Scientist: The target is a nucleotidyltransferase domain-containing protein from Gemmatimonadota: MHPAVLERIVRQIVEIAHPERIILFGSAARGEMGPHSDVDLLVVKAGDYLRRALAERIYIELDVDEAVDVVIATPEDLERYGDSFALVYYPALREGREVYRAA

The starting nanobody, numbered sequentially, is: QVQLVESGGGLVQPGGSLRLSCAASGFPLRNYYSSWVRQAPGEGFEWVSSIFPAGSIYDGDSAKGRFTTSRDDAKNTLYLQMSNLQPEDTGVYYCATAPRGTIGPEDYSWGQGTQVTVSS

Predicted complex (target, then binder):
Amino acid sequence: MHPAVLERIVRQIVEIAHPERIILFGSAARGEMGPHSDVDLLVVKAGDYLRRALAERIYIELDVDEAVDVVIATPEDLERYGDSFALVYYPALREGREVYRAA
Amino acid sequence: QVQLVESGGGLVQPGGSLRLSCAASGFPLRNYYSSWVRQAPGEGFEWVSSIFPAGSIYDGDSAKGRFTTSRDDAKNTLYLQMSNLQPEDTGVYYCATAPRGTIGPEDYSWGQGTQVTVSS
Repeated sequence: MHPAVLERIVRQIVEIAHPERIILFGSAARGEMGPHSDVDLLVVKAGDYLRRALAERIYIELDVDEAVDVVIATPEDLERYGDSFALVYYPALREGREVYRAA
Repeated sequence: QVQLVESGGGLVQPGGSLRLSCAASGFPLRNYYSSWVRQAPGEGFEWVSSIFPAGSIYDGDSAKGRFTTSRDDAKNTLYLQMSNLQPEDTGVYYCATAPRGTIGPEDYSWGQGTQVTVSS
């Protein structure tokens, strides 16, 4: 994936969600991305919010051509489920590349 | 509401193949996380594979190299193509789905399962 495309995706998610971290995983993080591959992102945001509502807002407001799949987690979610059946986190935590961290 | 019906299980010899189906109704699968999970006799649940709404596929260790997960959005059906089956693959296979923002396995809706038996 072109770095400028990733930067645009990340910037938009930061403006929508104000997360603490964003982690790229899957084929894009492994350098195996083709023209039809999905962009898989783990968005780590602290606080008390409805995860489904935030995910839906990101999908609605994200203005990009790429297929983007976003998994939302709090830091507590990662602590609780990161090593078990939390399959959506496991590739991100083991193979992922951090592409954003809040100051 | 969400309804999931698995099919395609049966008795097969070691080295054989089966294709499992999970027909969903009440919601479009393309908007949900979908997974195959299995339970061998006397054991806990084991995750087999998942497909994300946008189409990314994640395989558990038991599935890598032998099982292929796919989704037909037009038929609203999840598939598991299993090859080179061995006796340790015997168990009940479930499909499970969850909406976006779901965190753990307890948030999934489950089908009733389909039995796979691998025996000579």

All structures and outcomes here are model predictions, untested by experiment.

What does Y33->N do in the binder's CDR1?

Colleague: The starting design has no reliable placement, so Y33's partners are unknown. The mutant is about level by the score and equally hard to place. The start remains the incumbent.

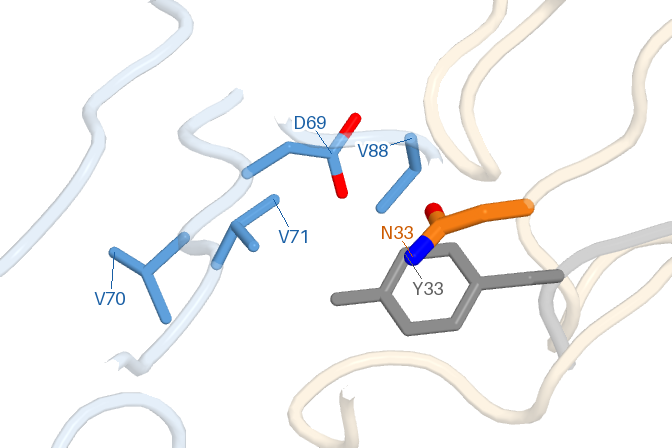
Y33->N near target D69, V70, V71 and V88, with the old side chain gray, the new orange and the target's residues blue. Each close-up shows one of several predicted models, with close polar atoms joined by dashes; the text goes by what most predictions agree on, which may be fewer bonds.

Scientist: And G55->K + R100->N + G101->E + P105->D, across CDR2 and CDR3?

Colleague: Their original contacts are also unknown. This is a poorer predicted binder, with no dependable pose to explain why.

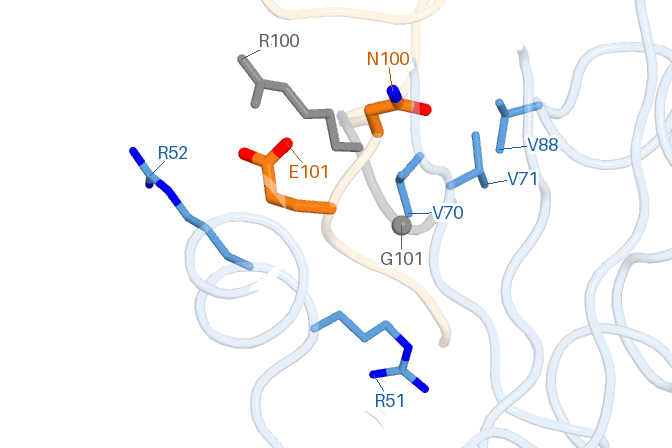
R100->N + G101->E near target R51, R52 and V71, with the old binder laid onto the new pose.

Scientist: What about Y33->I + F52->L + T102->L + Y108->F, spanning all three CDRs?

Colleague: It is a far better predicted binder and becomes the incumbent. A defined pose emerges: binder L52 rests against target D40 and D69, and L102 against the target's helical R51 and R52. I33 and F108 only graze the target. The leucines may suit the carbon stems of those charged side chains, but no mutation is isolated.

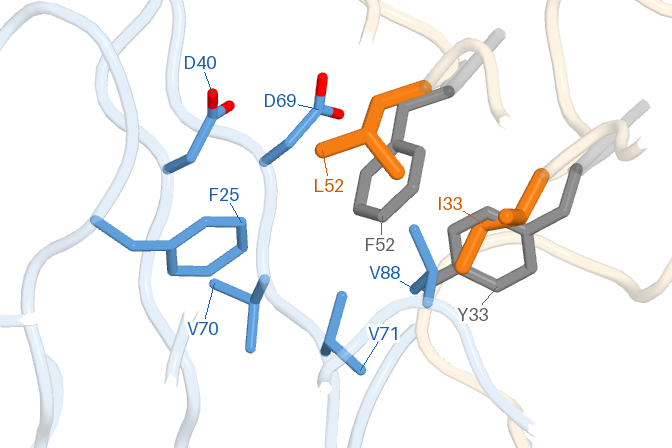
F52->L + Y33->I near target D40, D69 and V71.

Scientist: In CDR3, L102 meets those arginines, and I103 touches target V71, I72, A73, L87 and Y89. How does L102->T + I103->L fare?

Colleague: It is inferior by the score. T102 trades the arginines for a backbone hydrogen bond to target Y89, and L103 retains only target A73 and Y89. Lost packing probably outweighs the gains, which include a hydrogen bond from binder E106 to target Y81.

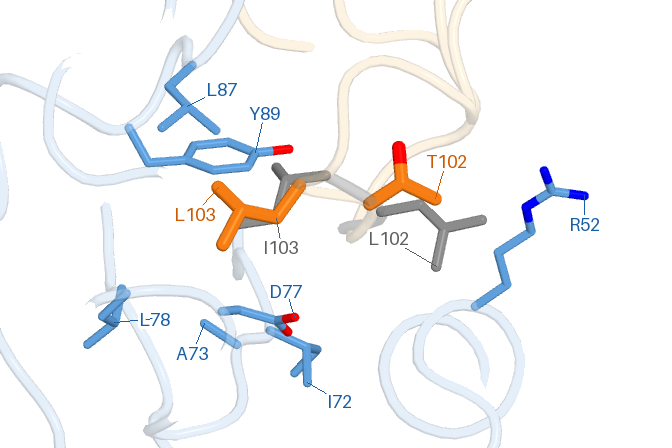
L102->T + I103->L near target R52, A73 and Y89.

Scientist: CDR2's P53 lies against target D69. What happens with P53->H?

Colleague: It is predicted to destabilize the complex greatly, and the pose becomes uncertain. The loop may depend on proline's compact, rigid ring.

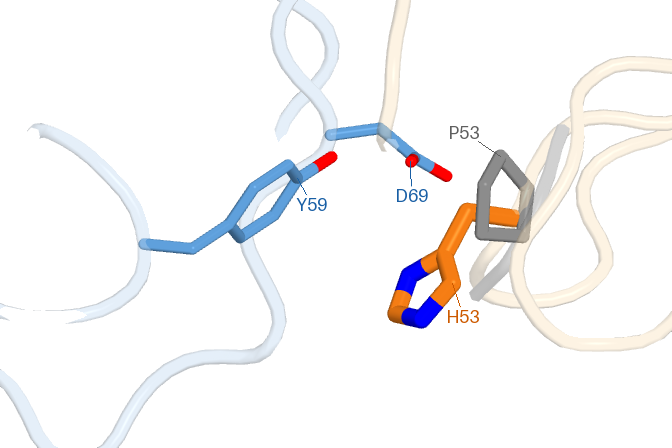
P53->H near target Y59 and D69.

Scientist: S56, in the same loop, hydrogen-bonds to target D38 and D40. What about S56->P?

Colleague: That is a far poorer predicted binder, without a reliable placement. Proline has neither a hydroxyl nor a backbone NH to offer the aspartates, which likely matters.

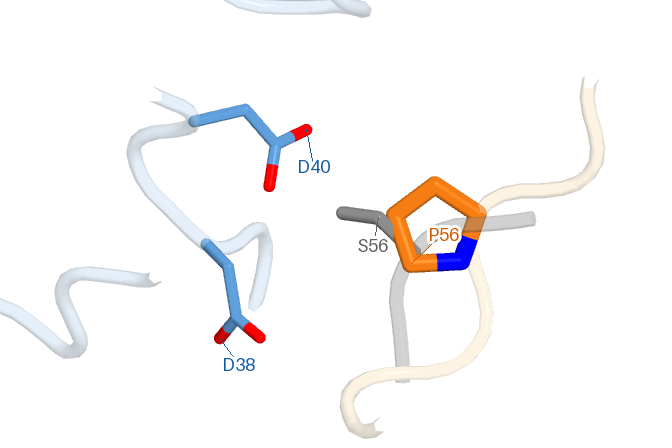
S56->P near target D38 and D40.

Scientist: CDR3's G101 forms a backbone-to-backbone hydrogen bond with I72 in a target strand. And G101->W?

Colleague: It is inferior by the score. Tryptophan covers target R51, R52 and A55, while binder R100 takes over the backbone bond. Binder P99 and L102 lose their arginine contacts, suggesting that the large ring displaces its neighbours.

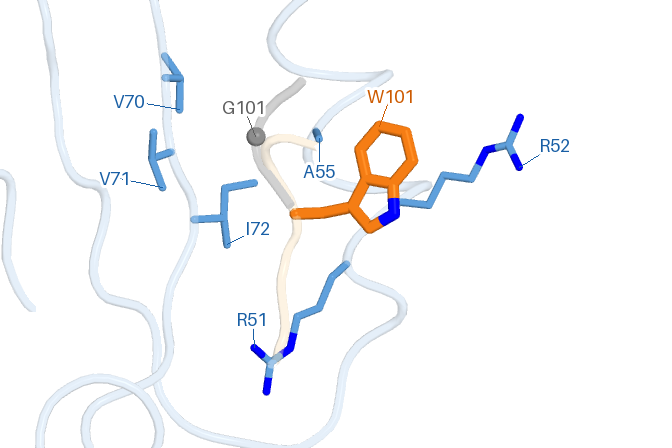
G101->W near target R51, R52, A55 and I72.

Scientist: Binder R100 leans on target Y59. What does R100->Y do?

Colleague: It is predicted to destabilize the complex. Tyrosine meets target R52 instead, framework residues V37 and F45 lose target F85, and binder I103 loses target L87. The disturbance seems to spread across the interface.

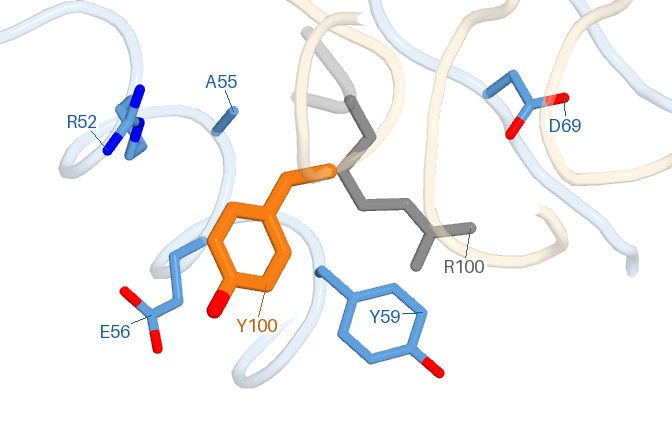
R100->Y near target R52, E56 and Y59.

Scientist: Binder I103 bridges the target's V71 strand and Y89 loop. How about I103->V?

Colleague: It is a better predicted binder and is carried forward. Valine keeps only target V71 and Y89, so the contacts don't explain the gain.

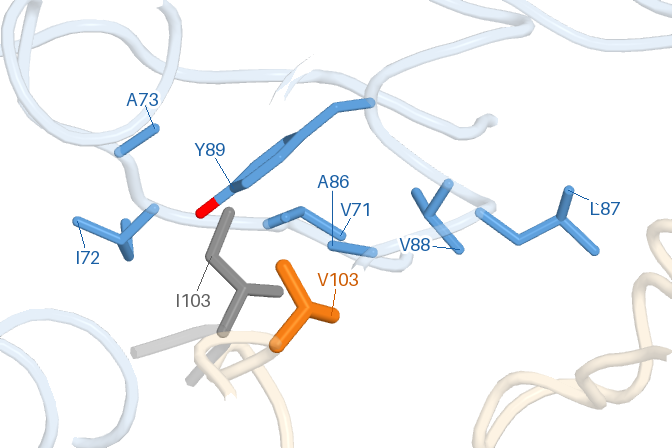
I103->V near target V71, A73, L87 and Y89.

Scientist: V103 has those partners, while its neighbour G104 has no steady contact. What about V103->F + G104->L?

Colleague: The pair is superior by the score and joins the incumbent. F103 reaches target L42, V71, I72, A73, V88 and Y89, and L104 meets target R51, D77 and Y81. Binder E106 also packs against and hydrogen-bonds to that Y81, though it nears the target's like-charged D77. Added packing probably helps, but this mutant alone can't separate the two mutations.

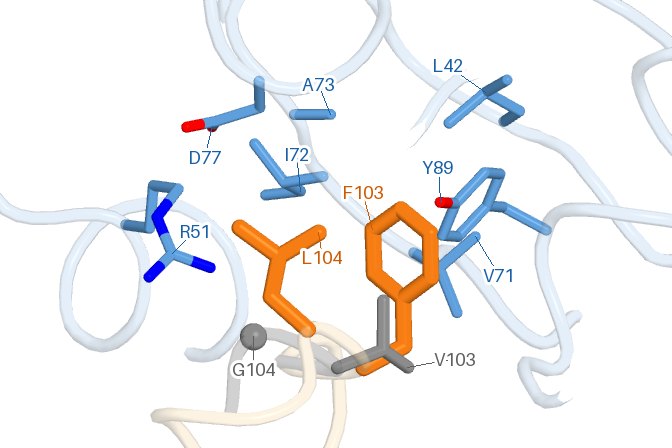
V103->F + G104->L near target L42, R51, V71, D77 and Y89.

Scientist: Consider P28->T + L29->I + N31->D + F103->V. Those CDR1 residues have no lasting contacts, and F103 occupies the hydrophobic patch.

Colleague: Predicted binding is essentially unchanged, so the incumbent stays. Valine touches target V71, V88 and Y89, hinting that the aromatic ring is dispensable.

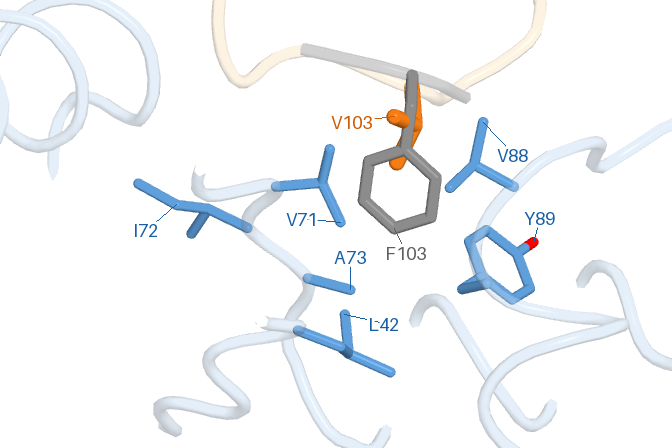
F103->V near target L42, V71, V88 and Y89.

Scientist: What about Y32->N + L52->R + Y58->G + D107->Q?

Colleague: Y32 brushes target R52, and L52 touches target D69 and V88. Y58 lies on target F25, G26 and P91 and hydrogen-bonds to D40, while D107 forms a salt bridge with target R51. The mutant is far inferior by the score, with no trustworthy pose. Losing an aromatic ring, a hydrophobic contact and a charge pair could each contribute.

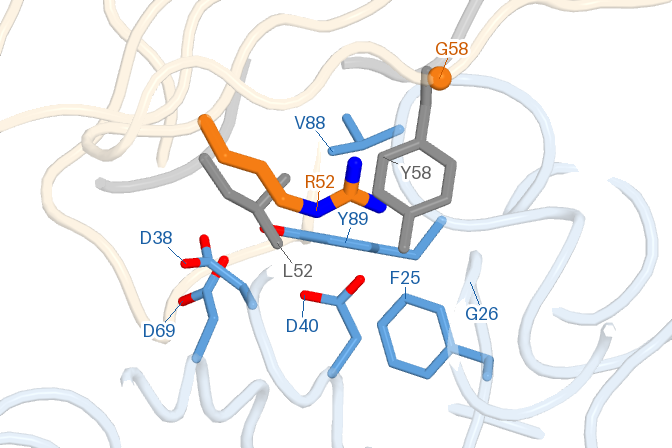
L52->R + Y58->G near target F25, G26, D40 and D69.

Scientist: In CDR2, P53 contacts target D69, and A54 touches target D38 with a backbone hydrogen bond to D69. How does P53->K + A54->R fare?

Colleague: It is a far poorer predicted binder and can't be placed reliably, despite offering positive charges to an acidic patch. Removing proline may again be responsible, though arginine could share the blame.

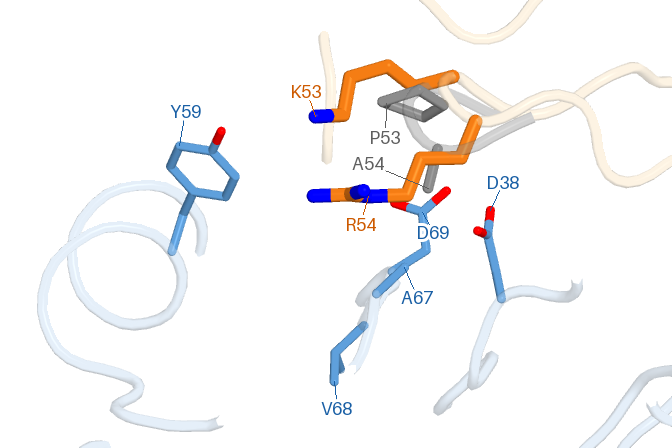
P53->K + A54->R near target D38, A67 and D69.

Scientist: And A54->Y alone, beside those same aspartates?

Colleague: It is predicted to stabilize the complex and is kept. Tyrosine preserves alanine's contacts and adds target A67 and V68, while binder R100 gains a salt bridge with target E56. The ring probably covers more surface without disturbing the backbone bond.

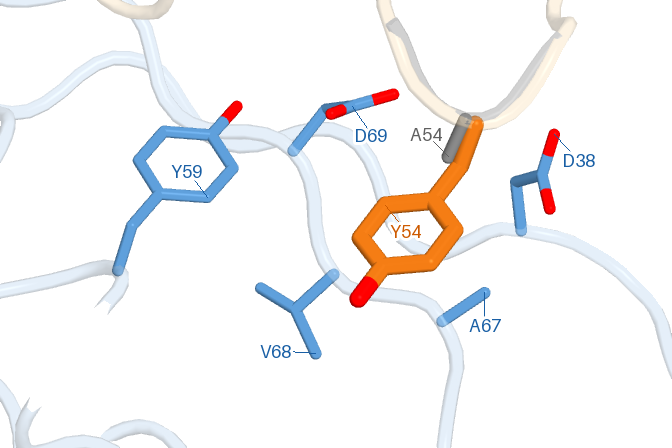
A54->Y near target D38, A67, V68 and D69.

Scientist: Binder S56 hydrogen-bonds to target D38 and D40, with a backbone bond to D38 too. What does S56->Q do?

Colleague: It is inferior by the score. Glutamine keeps the backbone bond and hydrogen-bonds to target S27, but merely rests against D40. It seems too long to reproduce serine's bonds to both aspartates.

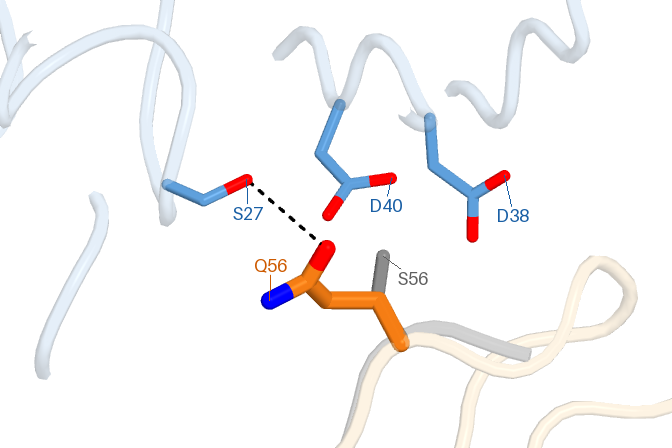
S56->Q near target S27, D38 and D40.

Scientist: Binder G55 skims target D38 and D69, and D107 pairs with target R51. What about G55->S + D107->N?

Colleague: It is predicted to destabilize the complex greatly. S55 makes a backbone hydrogen bond to target D38, but N107 has no steady partner and binder R100 loses its salt bridge. Binder F103 leaves target V71 while gaining a backbone bond to Y89. The missing salt bridges are a plausible cause, as is losing glycine's flexibility.

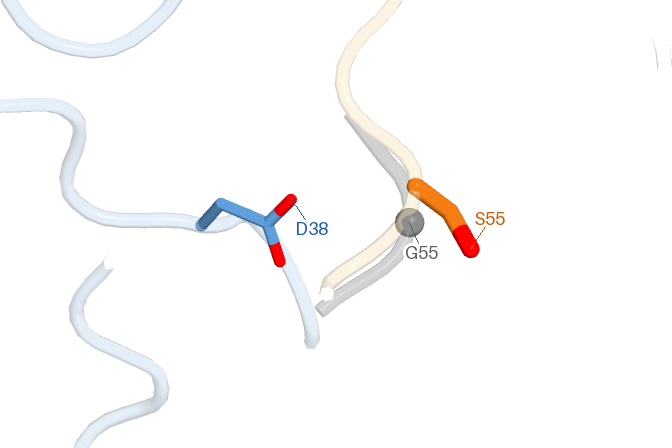
G55->S near target D38.

Scientist: Binder F103 now touches target L42, V71, A73 and Y89. What does F103->V do by itself?

Colleague: It is about equal by the score, and the incumbent keeps F103. Valine's contacts with target V71, V88 and Y89 apparently suffice, suggesting that L104 supplies the earlier pair's benefit.

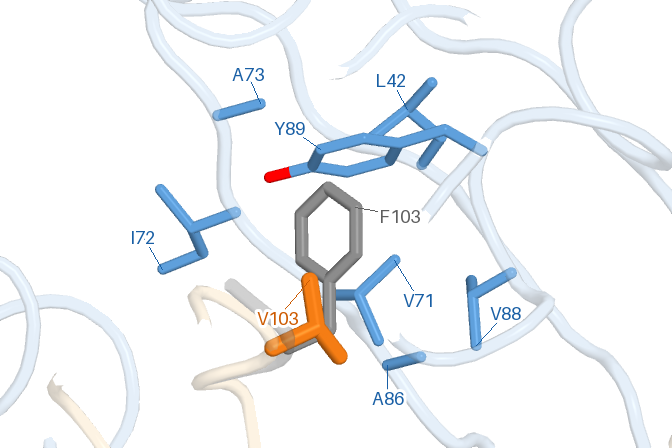
F103->V near target L42, V71, A73, V88 and Y89.

Scientist: How about S56->Y, at the serine bonded to target D38 and D40?

Colleague: It is a far poorer predicted binder. The hydrogen bonds disappear and the pose shifts. Y56 settles against target F25, G26 and D40, and binder Y58 loses F25 and G26, so the tyrosines probably compete for one surface.

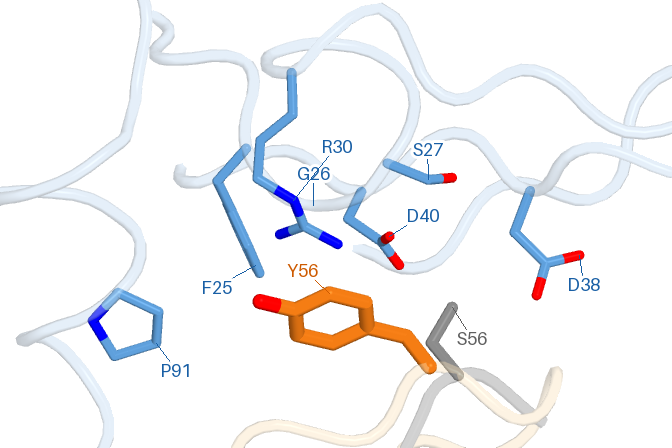
S56->Y near target F25, G26, D38 and D40.

Scientist: And S50->G + Y54->L + P99->L + F103->Y?

Colleague: S50 grazes target V88 and Y89, Y54 covers target D38 and A67 through D69, P99 meets target R52, and F103 fills the hydrophobic patch. The mutant is far inferior by the score. With no credible pose, the cause can't be assigned.

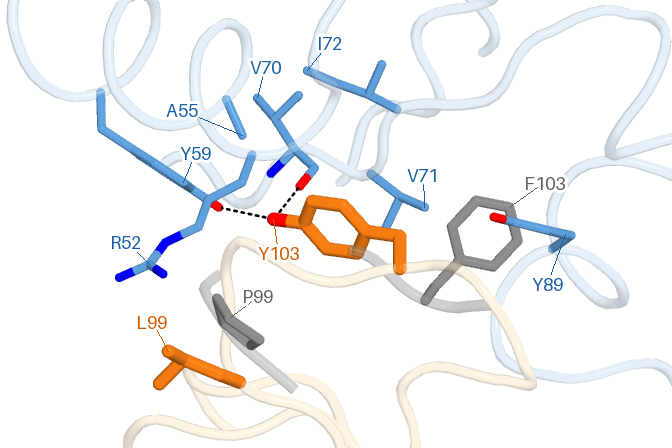
P99->L + F103->Y near target R52, V71 and Y89.

Scientist: Which design is best overall?

Colleague: The one carrying Y33->I + F52->L + A54->Y + T102->L + I103->F + G104->L + Y108->F. It is a far better predicted binder than the start, with a confidently modelled interface: QVQLVESGGGLVQPGGSLRLSCAASGFPLRNYISSWVRQAPGEGFEWVSSILPYGSIYDGDSAKGRFTTSRDDAKNTLYLQMSNLQPEDTGVYYCATAPRGLFLPEDFSWGQGTQVTVSS

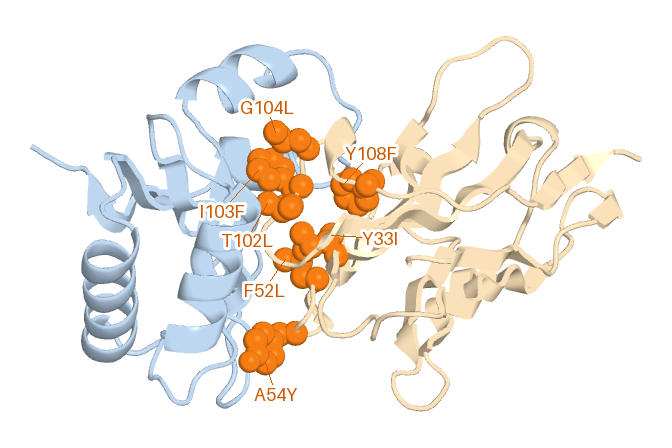
The final complex, with the target pale blue, the binder pale orange and side chains differing from the start as orange spheres.

Scientist: What does this target want from a binder?

Colleague: The predictions favor a CDR2 fitted closely to target D38, D40 and D69: leucine at 52, rigid proline at 53, tyrosine at 54 and a small hydrogen-bonding serine at 56, with Y58 lying on target F25 and G26.

In CDR3, they favor glycine at 101 against the target strand, leucines at 102 and 104 against its helices, and valine or phenylalanine at 103 between target V71 and Y89. Around these, binder R100, E106 and D107 form salt bridges with target E56, R80 and R51, respectively.

They disfavor replacing binder P53 or S56, tyrosine at 100 and tryptophan at 101. Neutralizing D107 or adding positive charge to CDR2 also looks risky, though that evidence comes only from combined mutations.